Side-chain replacements in a minibinder against a bacterial sulfotransferase

The target is a bacterial protein of the sulfotransferase family, and the sequence used may be just one domain of it: MKKDTLYLHVGWSKTGTSAIQAQIQAQKDDFLDKGILYPQTLQWPDHSHHPFALSFKGSGAYQSDMTPAEALEKLQKEMDQSPADSVLLSSELSPFYWDNPRFKSFATENFNRVQVLFTLRPQSELLLSLFNQLVKDSNVRYEASLFTLAMRNLSWLNYYQNIKRWQDAVGQKNVTAIPYSKTVVNSFFDSFGMPVVSRKKENNPIVNPSLPTRCLAVLQARGRMAKDNSEFVRLRQEIVQLSEVIPAEEDKFTLFSAEEQQAFDEHFKRGNQLLANALNLDVENIQKSDYKPIVALPPGISLEKFSDAS

The site is mostly helical. It offers nonpolar surface at Phe147, Met151, Leu154 and Ala263, hydroxyl groups at Ser145 and Thr148, and other polar side chains including Arg152, Glu260, Glu266 and His267.

The starting design, a 72-residue minibinder, is the first parent: MSLFEFAKEILKEFFKDHPDEFEDFEEVFDFLDDDSEEDKKLLKLLVKSLIRDYPGFRDYLKFFKYFIKYFR

Co-folded model of the target and the binder:
């Protein structure tokens, strides 16, 4: 007899997925009490199911070390041992397996329906979060513009096209989007009628805040001059320390030119409107346009010693 | 030859020794419509961004008179 529902949280990157996965794991028995298995197999240490998704399709540097058959065998074993009638899997690393034949056979043979869940944020915010990560990484030291990064990542940023592919695979009514916010974990849990239980005596996740945009620009410019990783790491540490006294609202500056920002926004505008209508979302939760041009840092905060590397 | 075809050939040749970057840029053309004025503008902005970001790119373009005609 088929199980009821396979729930797939397929992304998107930079929408609090680690916090969501950690909280589901912490409350896995509560999900099980509602008839939803959160599989313990096929997890990375962060409690994501990346091995499941990667087995169907690699994602950049992330490649599977197991076949689809091996991954599905492990999952099937745990499903057979569970009384749960539904299964929840979460991975944001490889969300593009909608047409994989092994995935499709597994889903249709074992479940009455597949429901796909997206946590989404405005393309500009996702892009800036990725830029932040790549500029700060001593092994990457991304040196090109934000606009070049945007164009290199159009496949990830074209939300409507990606969600349409999942809708075609699982049914239009079986795809749900949850807008990213600082309370995204609660919003995700609300989709399952599941209250978030705070465990104040347990370790909280270490928060790794993004650098302010102006600090990123300085790190990028000065980082190209670092002779080795040790020099880069020291520079980054200095900029991180300076950033701790910069007000959080200073993060609303853009690294796009006015023309770049306009072209970027226009490219996604129609798709974002179609997506908002199809998923009953407010388009302003998935599109943001009130960025400011770069200006000088607040008084008392100076990165000038970092802005001229010659 | 269209702007898109010309741009694709230039990117293919310039990034031939950087396969990760070429793969990303090859996919760009799957998401751009060569009949769309908005997407033509995006492509022109990409070329300007690459000239800014990659010092050798502008010099490379000087060998391709056709691009200068279209980018003007």
């Amino acid at each position: 007899m088929k199980k009821d529902t396979l729930y797939l949280h397929v992304g998107w990157s930079k929408t609090g997925t680690s916090a969501i996965q950690a909280q589901i794991q912490a409350q896995k028995d509560d999900f099980l009490d509602k008839g939803i298995l959160y599989p313990q197999t096929l997890q990375w240490p962060d409690h994501s199911h990346h091995p499941f998704a990667l087995s169907f399709k690699g994602s950049g540097a992330y490649q599977s070390d197991m076949t689809p058959a091996e991954a599905l065998e492990k999952l099937q074993k745990e499903m057979d041992q569970s009384p749960a009638d539904s299964v929840l899997l979460s991975s944001e690393l490889s969300p593009f397996y909608w047409d994989n034949p092994r995935f499709k056979s597994f889903a249709t043979e074992n479940f009455n329906r597949v429901q796909v869940l997206f946590t989404l944020r405005p393309q500009s915010e996702l892009l800036l979060s990725l830029f932040n990560q790549l500029v700060k990484d001593s092994n990457v030291r991304y040196e090109a513009s934000l606009f070049t990064l945007a164009m290199r990542n159009l496949s990830w940023l074209n939300y409507y096209q990606n969600i349409k592919r999942w809708q075609d695979a699982v049914g239009q009514k079986n795809v749900t989007a949850i807008p990213y916010s600082k309370t995204v974990v609660n919003s995700f849990f609300d989709s399952f009628g599941m209250p978030v239980v705070s465990r104040k005596k347990e370790n909280n996740p270490i928060v790794n805040p993004s650098l302010p945009t102006r600090c990123l620009a300085v790190l990028q410019a000065r980082g190209r001059m670092a002779k080795d990783n040790s020099e880069f790491v020291r520079l980054r540490q200095e900029i991180v320390q300076l950033s701790e006294v910069i007000p959080a609202e200073e993060d609303k500056f853009t690294l796009f030119s006015a023309e770049e920002q306009q072209a970027f926004d226009e490219h996604f505008k129609r798709g974002n409107q179609l997506l908002a209508n199809a998923l009953n979302l407010d388009v302003e939760n998935i599109q943001k346009s009130d960025y400011k041009p770069i200006v000088a840092l607040p008084p008392g905060i100076s990165l000038e010693k970092f802005s001229d590397a010659s | 030859m269209s702007l898109f075809e010309f741009a694709k050939e230039i990117l293919k040749e310039f990034f031939k020794d950087h396969p990760d970057e070429f793969e990303d840029f090859e996919e760009v053309f799957d998401f751009l419509d060569d009949d769309s004025e908005e997407d033509k503008k995006l492509l022109k902005l990409l070329v300007k961004s690459l000239i800014r970001d990659y010092p050798g790119f502008r010099d490379y373009l000087k060998f391709f008179k056709y691009f200068i005609k279209y980018f003007r």

It meets the target mainly through its second and third helices. Each mutant is compared with the parent, meaning the best design so far. All structures here, and every gain, loss or tie, come from computation rather than measurement.

The first mutant is L42M. Binder Leu42, in helix 3, lies against target Phe147, Met151, Ala263 and His267. Predicted binding is essentially unchanged, and the parent stays. Methionine reaches the same residues, which suggests that this largely nonpolar patch accepts either greasy side chain.

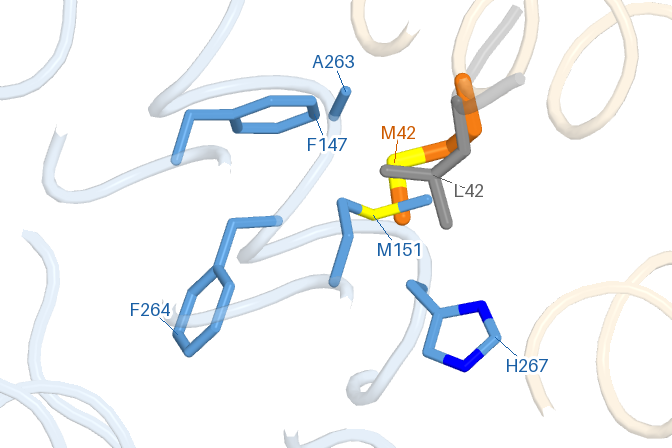
L42M beside target Phe147, Met151, Ala263, Phe264 and His267, with the old side chain gray, the new one orange and target residues blue. Dashes in these pictures mark polar contacts in a single prediction; some don't hold up in repeat predictions, and the text doesn't count them.

Next come E27N, E38V and L46Y together. Binder Glu27 in helix 2 only grazes target Ser155. In helix 3, Glu38 brushes target Glu266 and Leu46 rests on target Met151. The modelled interface improves, and this mutant becomes the parent. Asn27 has no lasting contact, Val38 sits against target Glu266 and His267, and Tyr46 stays on Met151. Elsewhere, binder Glu21 loses its salt bridge to target Arg152, Asp24 stops packing against that arginine, and Val28 leaves Met151. Trading a carboxylate near Glu266 for a small nonpolar group plausibly relieves repulsion and adds packing, but the credit cannot be divided among the three replacements.

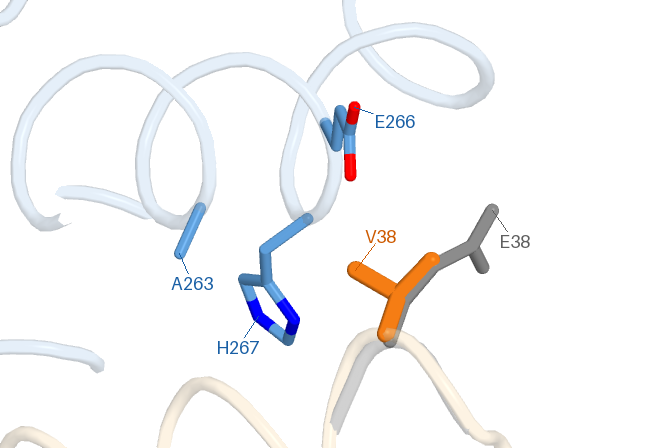
E38V with target Ala263, Glu266 and His267.

Another mutant combines L32F, L42M and Y54K. Binder Leu32, in a loop, lightly touches target Leu154 and His267, Leu42 occupies its nonpolar patch, and Tyr54, just past helix 3, leans on target Ala144. This one is predicted to bind far worse, and the binder shifts on the target. Phe32 packs against Met151, Leu154 and His267, and Met42 keeps the leucine's partners, but Lys54 holds nothing steadily. Binder Val28 regains Met151 while Val38 loses His267. Since L42M alone is neutral, suspicion falls on the bulkier ring at 32, the lost ring at 54, or the combination.

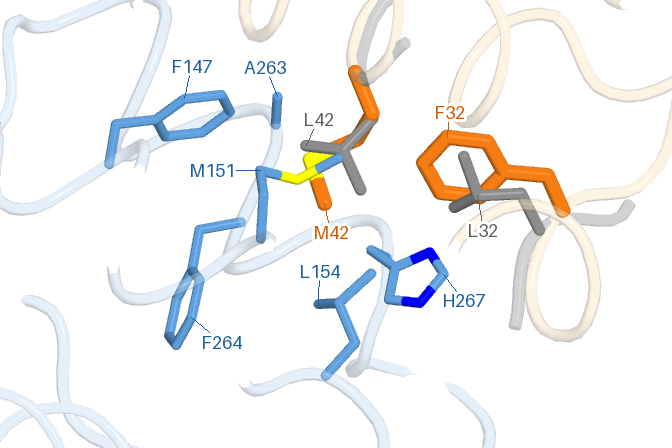
L42M and L32F among target Phe147, Met151, Leu154, Ala263, Phe264 and His267.

L50F replaces a leucine in binder helix 3 that makes only glancing contact with target Thr148. Predicted binding is sharply reduced. Phenylalanine touches Thr148 just as lightly, and binder Val28 returns to target Met151, so the contacts do not explain the loss. The ring may fit poorly within the binder itself.

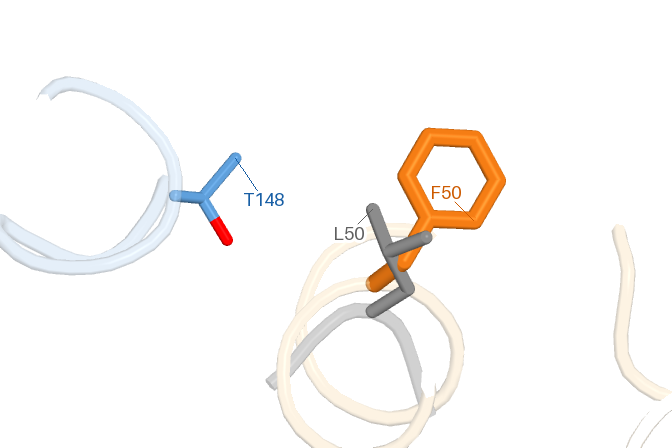
L50F next to target Thr148.

F25I, Y46M and D53L are tried as a set. Binder Phe25 in helix 2 lies on target Arg152, and Tyr46 on target Met151. Asp53, at the end of helix 3, packs against target Ala144 and Ser145 and hydrogen bonds to Thr148 and to both the backbone and side chain of Ser145. The mutant is predicted to bind much worse, with no reliable placement from which to read new contacts. Leucine cannot make the aspartate's hydrogen bonds, a likely cost, although two aromatic rings disappear at the same time.

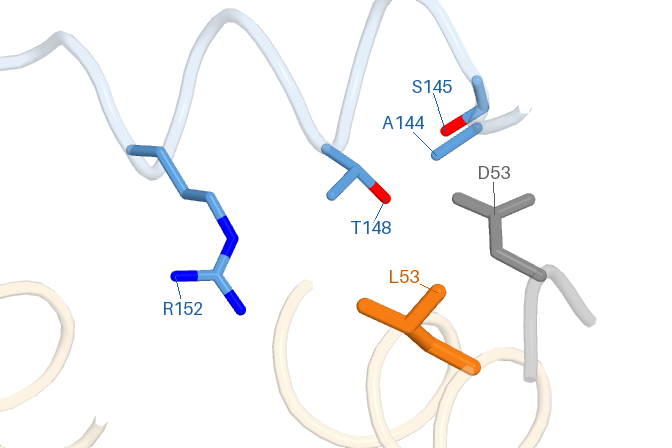
D53L with target Ala144, Ser145, Thr148 and Arg152.

Y54V changes only the binder tyrosine that rests on target Ala144. The modelled interface deteriorates. Valine makes no stable contact, and binder Val28 settling back on target Met151 does not compensate. Neither valine nor the earlier lysine keeps hold of Ala144, so the broad ring probably supplies the reach and surface needed here.

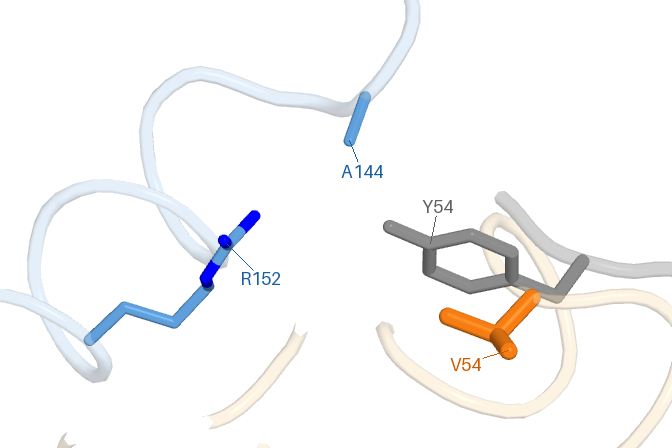
Y54V near target Ala144 and Arg152.

K41H, Y46I and S49Q all fall in binder helix 3. Lys41 skims target Glu259 and Gln262, Tyr46 covers target Met151, and Ser49 hydrogen bonds to target Thr148. Predicted binding is greatly reduced, and the model cannot place the binder with confidence. Glutamine may be too long for a spot where serine sits close to the target, and a β-branched isoleucine may suit the helix poorly, but neither idea is tested separately.

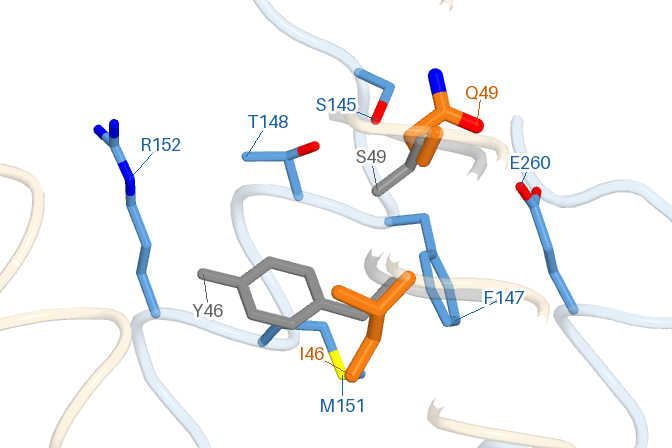
S49Q and Y46I with target Ser145, Phe147, Thr148, Met151, Arg152 and Glu260.

D53G removes the binder side chain that sits against target Ala144 and hydrogen bonds to Ser145 and Thr148. The modelled interface deteriorates severely, and the binder moves. Gly53 has no steady partner, and binder Arg52 also loses its hydrogen bond to Ser145. New contacts from binder Val28 to Met151, Tyr46 to Thr148 and Ser49 to Ser145 fail to make up for this. The carboxylate likely fixes this end of the helix by accepting hydrogen bonds from the target's hydroxyls and backbone, a job neither glycine nor leucine can do. Glycine may also loosen the helix.

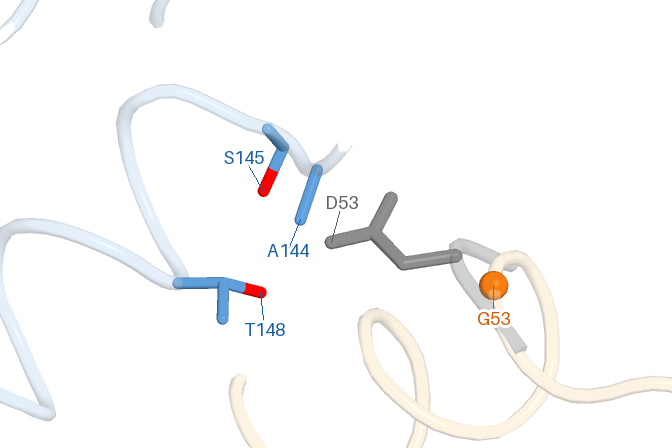
D53G facing target Ala144, Ser145 and Thr148.

The next mutant carries D39T, L45I and S49V, again in helix 3. Binder Asp39 hydrogen bonds to target His267, Leu45 lies across target Phe147, Glu259 and Glu260, and Ser49 bonds to target Thr148. It is predicted to bind far worse and finds no dependable binding position. All three new residues are β-branched, which helices tend to disfavor, and valine lacks serine's hydroxyl. Either effect could contribute.

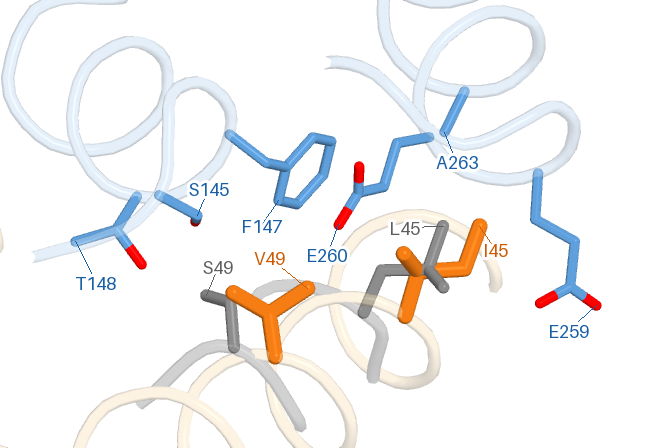
L45I and S49V with target Ser145, Phe147, Thr148, Glu259, Glu260 and Ala263.

F25D, L32F and D39T act on the binder's ring against target Arg152, its marginal leucine near target Leu154 and His267, and its hydrogen bond to His267. Predicted binding is reduced by a wide margin. Asp25 forms a salt bridge with Arg152 as binder Asp24 loses its own, Phe32 packs on Leu154, and Thr39 loses touch with the target. Binder Phe15 and the backbone of His18 now meet Arg152, and Phe22 reaches target Leu130. These gains apparently count for less than what is given up, though no single replacement can be blamed.

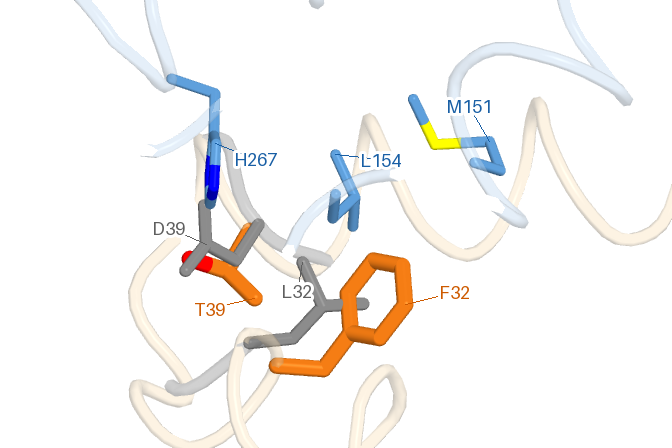
L32F and D39T near target Met151, Leu154 and His267.

L42R puts a charge at the binder position that contacts target Phe147, Met151, Ala263 and His267. The mutant is predicted to bind worse. Arginine hydrogen bonds to the backbone of target Ala263 and Glu266 and still touches His267, but it abandons Phe147 and Met151, and binder Val38 comes off Glu266 and His267. Farther away, binder Asp20 takes over the Arg152 salt bridge from Asp24, and Phe22 meets target Leu134 and Tyr142. Given that methionine is tolerated, covering the nonpolar patch seems to matter more than adding hydrogen bonds at its rim.

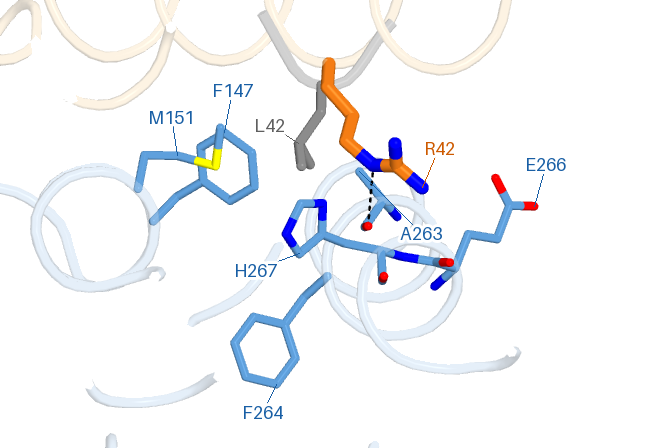
L42R with target Phe147, Met151, Ala263, Phe264, Glu266 and His267.

F25L alters just the binder phenylalanine lying on target Arg152. Here the modelled interface deteriorates. Leucine makes no persistent contact, although binder Glu21 recovers its salt bridge to the arginine. A flat aromatic ring can lie along an arginine and attract its positive charge, which may be why leucine falls short. The mutants carrying isoleucine or aspartate here are consistent with that reading.

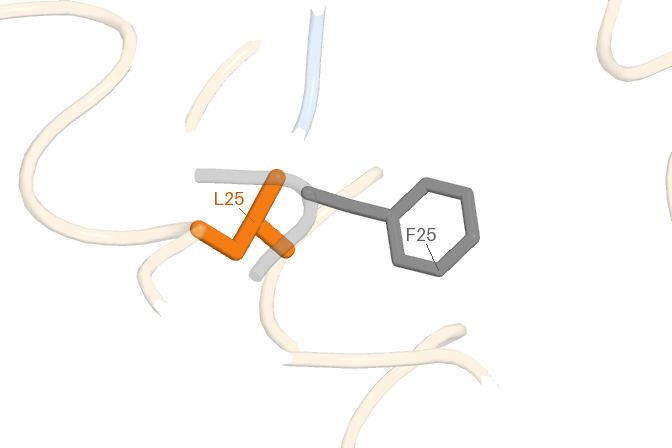
F25L, shown with the old binder laid onto the new pose and no target residue near enough to draw.

D24K, L45F and R52L come as a group. Binder Asp24, in a loop, forms a salt bridge with target Arg152, and Leu45 touches target Phe147, Glu259 and Glu260. Arg52 in helix 3 pairs with Glu260 and hydrogen bonds to target Ser145. Predicted binding is reduced. Lys24 packs against Arg152, bringing like charges together, and Leu52 has no steady contact. Phe45 keeps the leucine's partners and adds Ala263, while binder Val28 and Leu32 gain Met151 and Ser49 gains Phe147. The lost charge pairing probably outweighs the extra packing, and the effect of Phe45 alone is unknown.

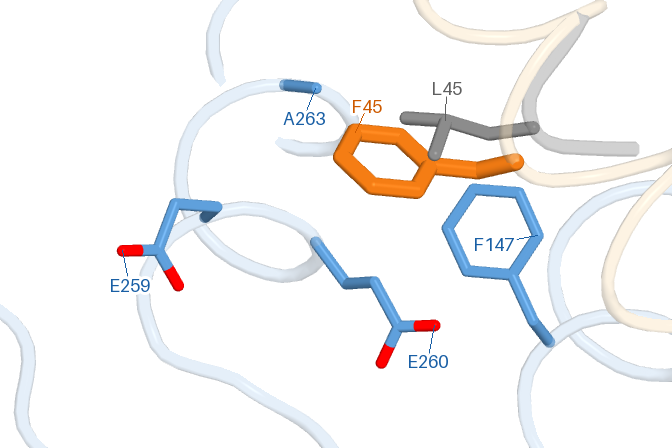
L45F against target Phe147, Glu259, Glu260 and Ala263.

V47F replaces a valine in binder helix 3 that has no regular contact with the target. Predicted binding is improved, and this mutant becomes the parent. Phe47 stays clear of the target too, but a binder loop rearranges its contacts: Asp20 pairs with target Arg152 in place of Asp24, Glu21 meets target Ala61, and Phe22 meets target Leu134. Binder Arg52 loses its hydrogen bond to Ser145. The effect looks indirect, perhaps through packing inside the binder. Similar loop contacts appear with L42R, so they may not be the whole explanation.

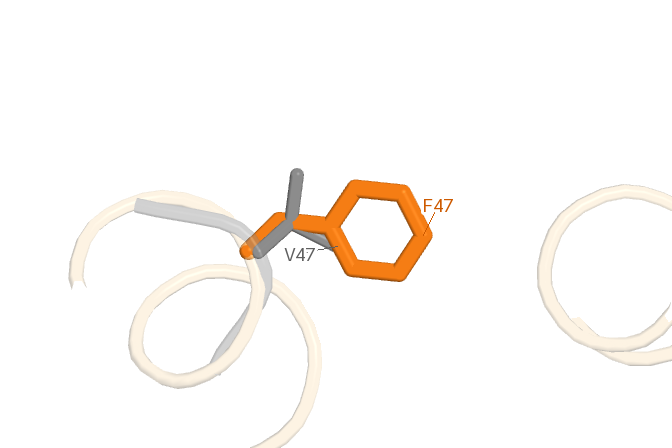
V47F, with no target residue close enough to be drawn.

That mutant is the best design overall. It carries E27N, E38V, L46Y and V47F, has a confidently modelled interface, and is predicted to bind far better than the start: MSLFEFAKEILKEFFKDHPDEFEDFENVFDFLDDDSEVDKKLLKLYFKSLIRDYPGFRDYLKFFKYFIKYFR

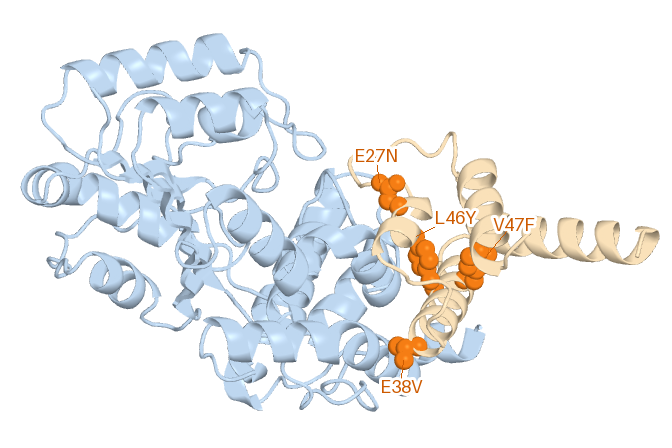
The whole final complex, with the target pale blue, the binder pale orange and the side chains that differ from the start as orange spheres.

For this target, the predictions favor a helix with a nonpolar middle and polar anchors at both ends. Binder position 42 wants leucine or methionine on target Phe147 and Met151, flanked in the best design by Leu45 and Tyr46. At one end, binder Asp53 hydrogen bonds to target Ser145 and Thr148, and Tyr54 covers Ala144. Less directly supported are the small polar Ser49 and the salt bridge from Arg52 to target Glu260, and, at the other end, binder Asp39 and Val38 at target His267. Target Arg152 is best met with an aromatic ring at binder position 25 and an acidic residue nearby. Away from the interface, phenylalanine is favored at binder position 47 and strongly disfavored at 50.

The predictions argue against arginine at 42, stripping the side chain from 53, and giving up the rings at 25 or 54. More tentatively, they discourage a positive charge beside target Arg152 and β-branched replacements along the contact face of helix 3. Extra contacts alone are a poor guide, since several mutants gain them and are still predicted to bind worse.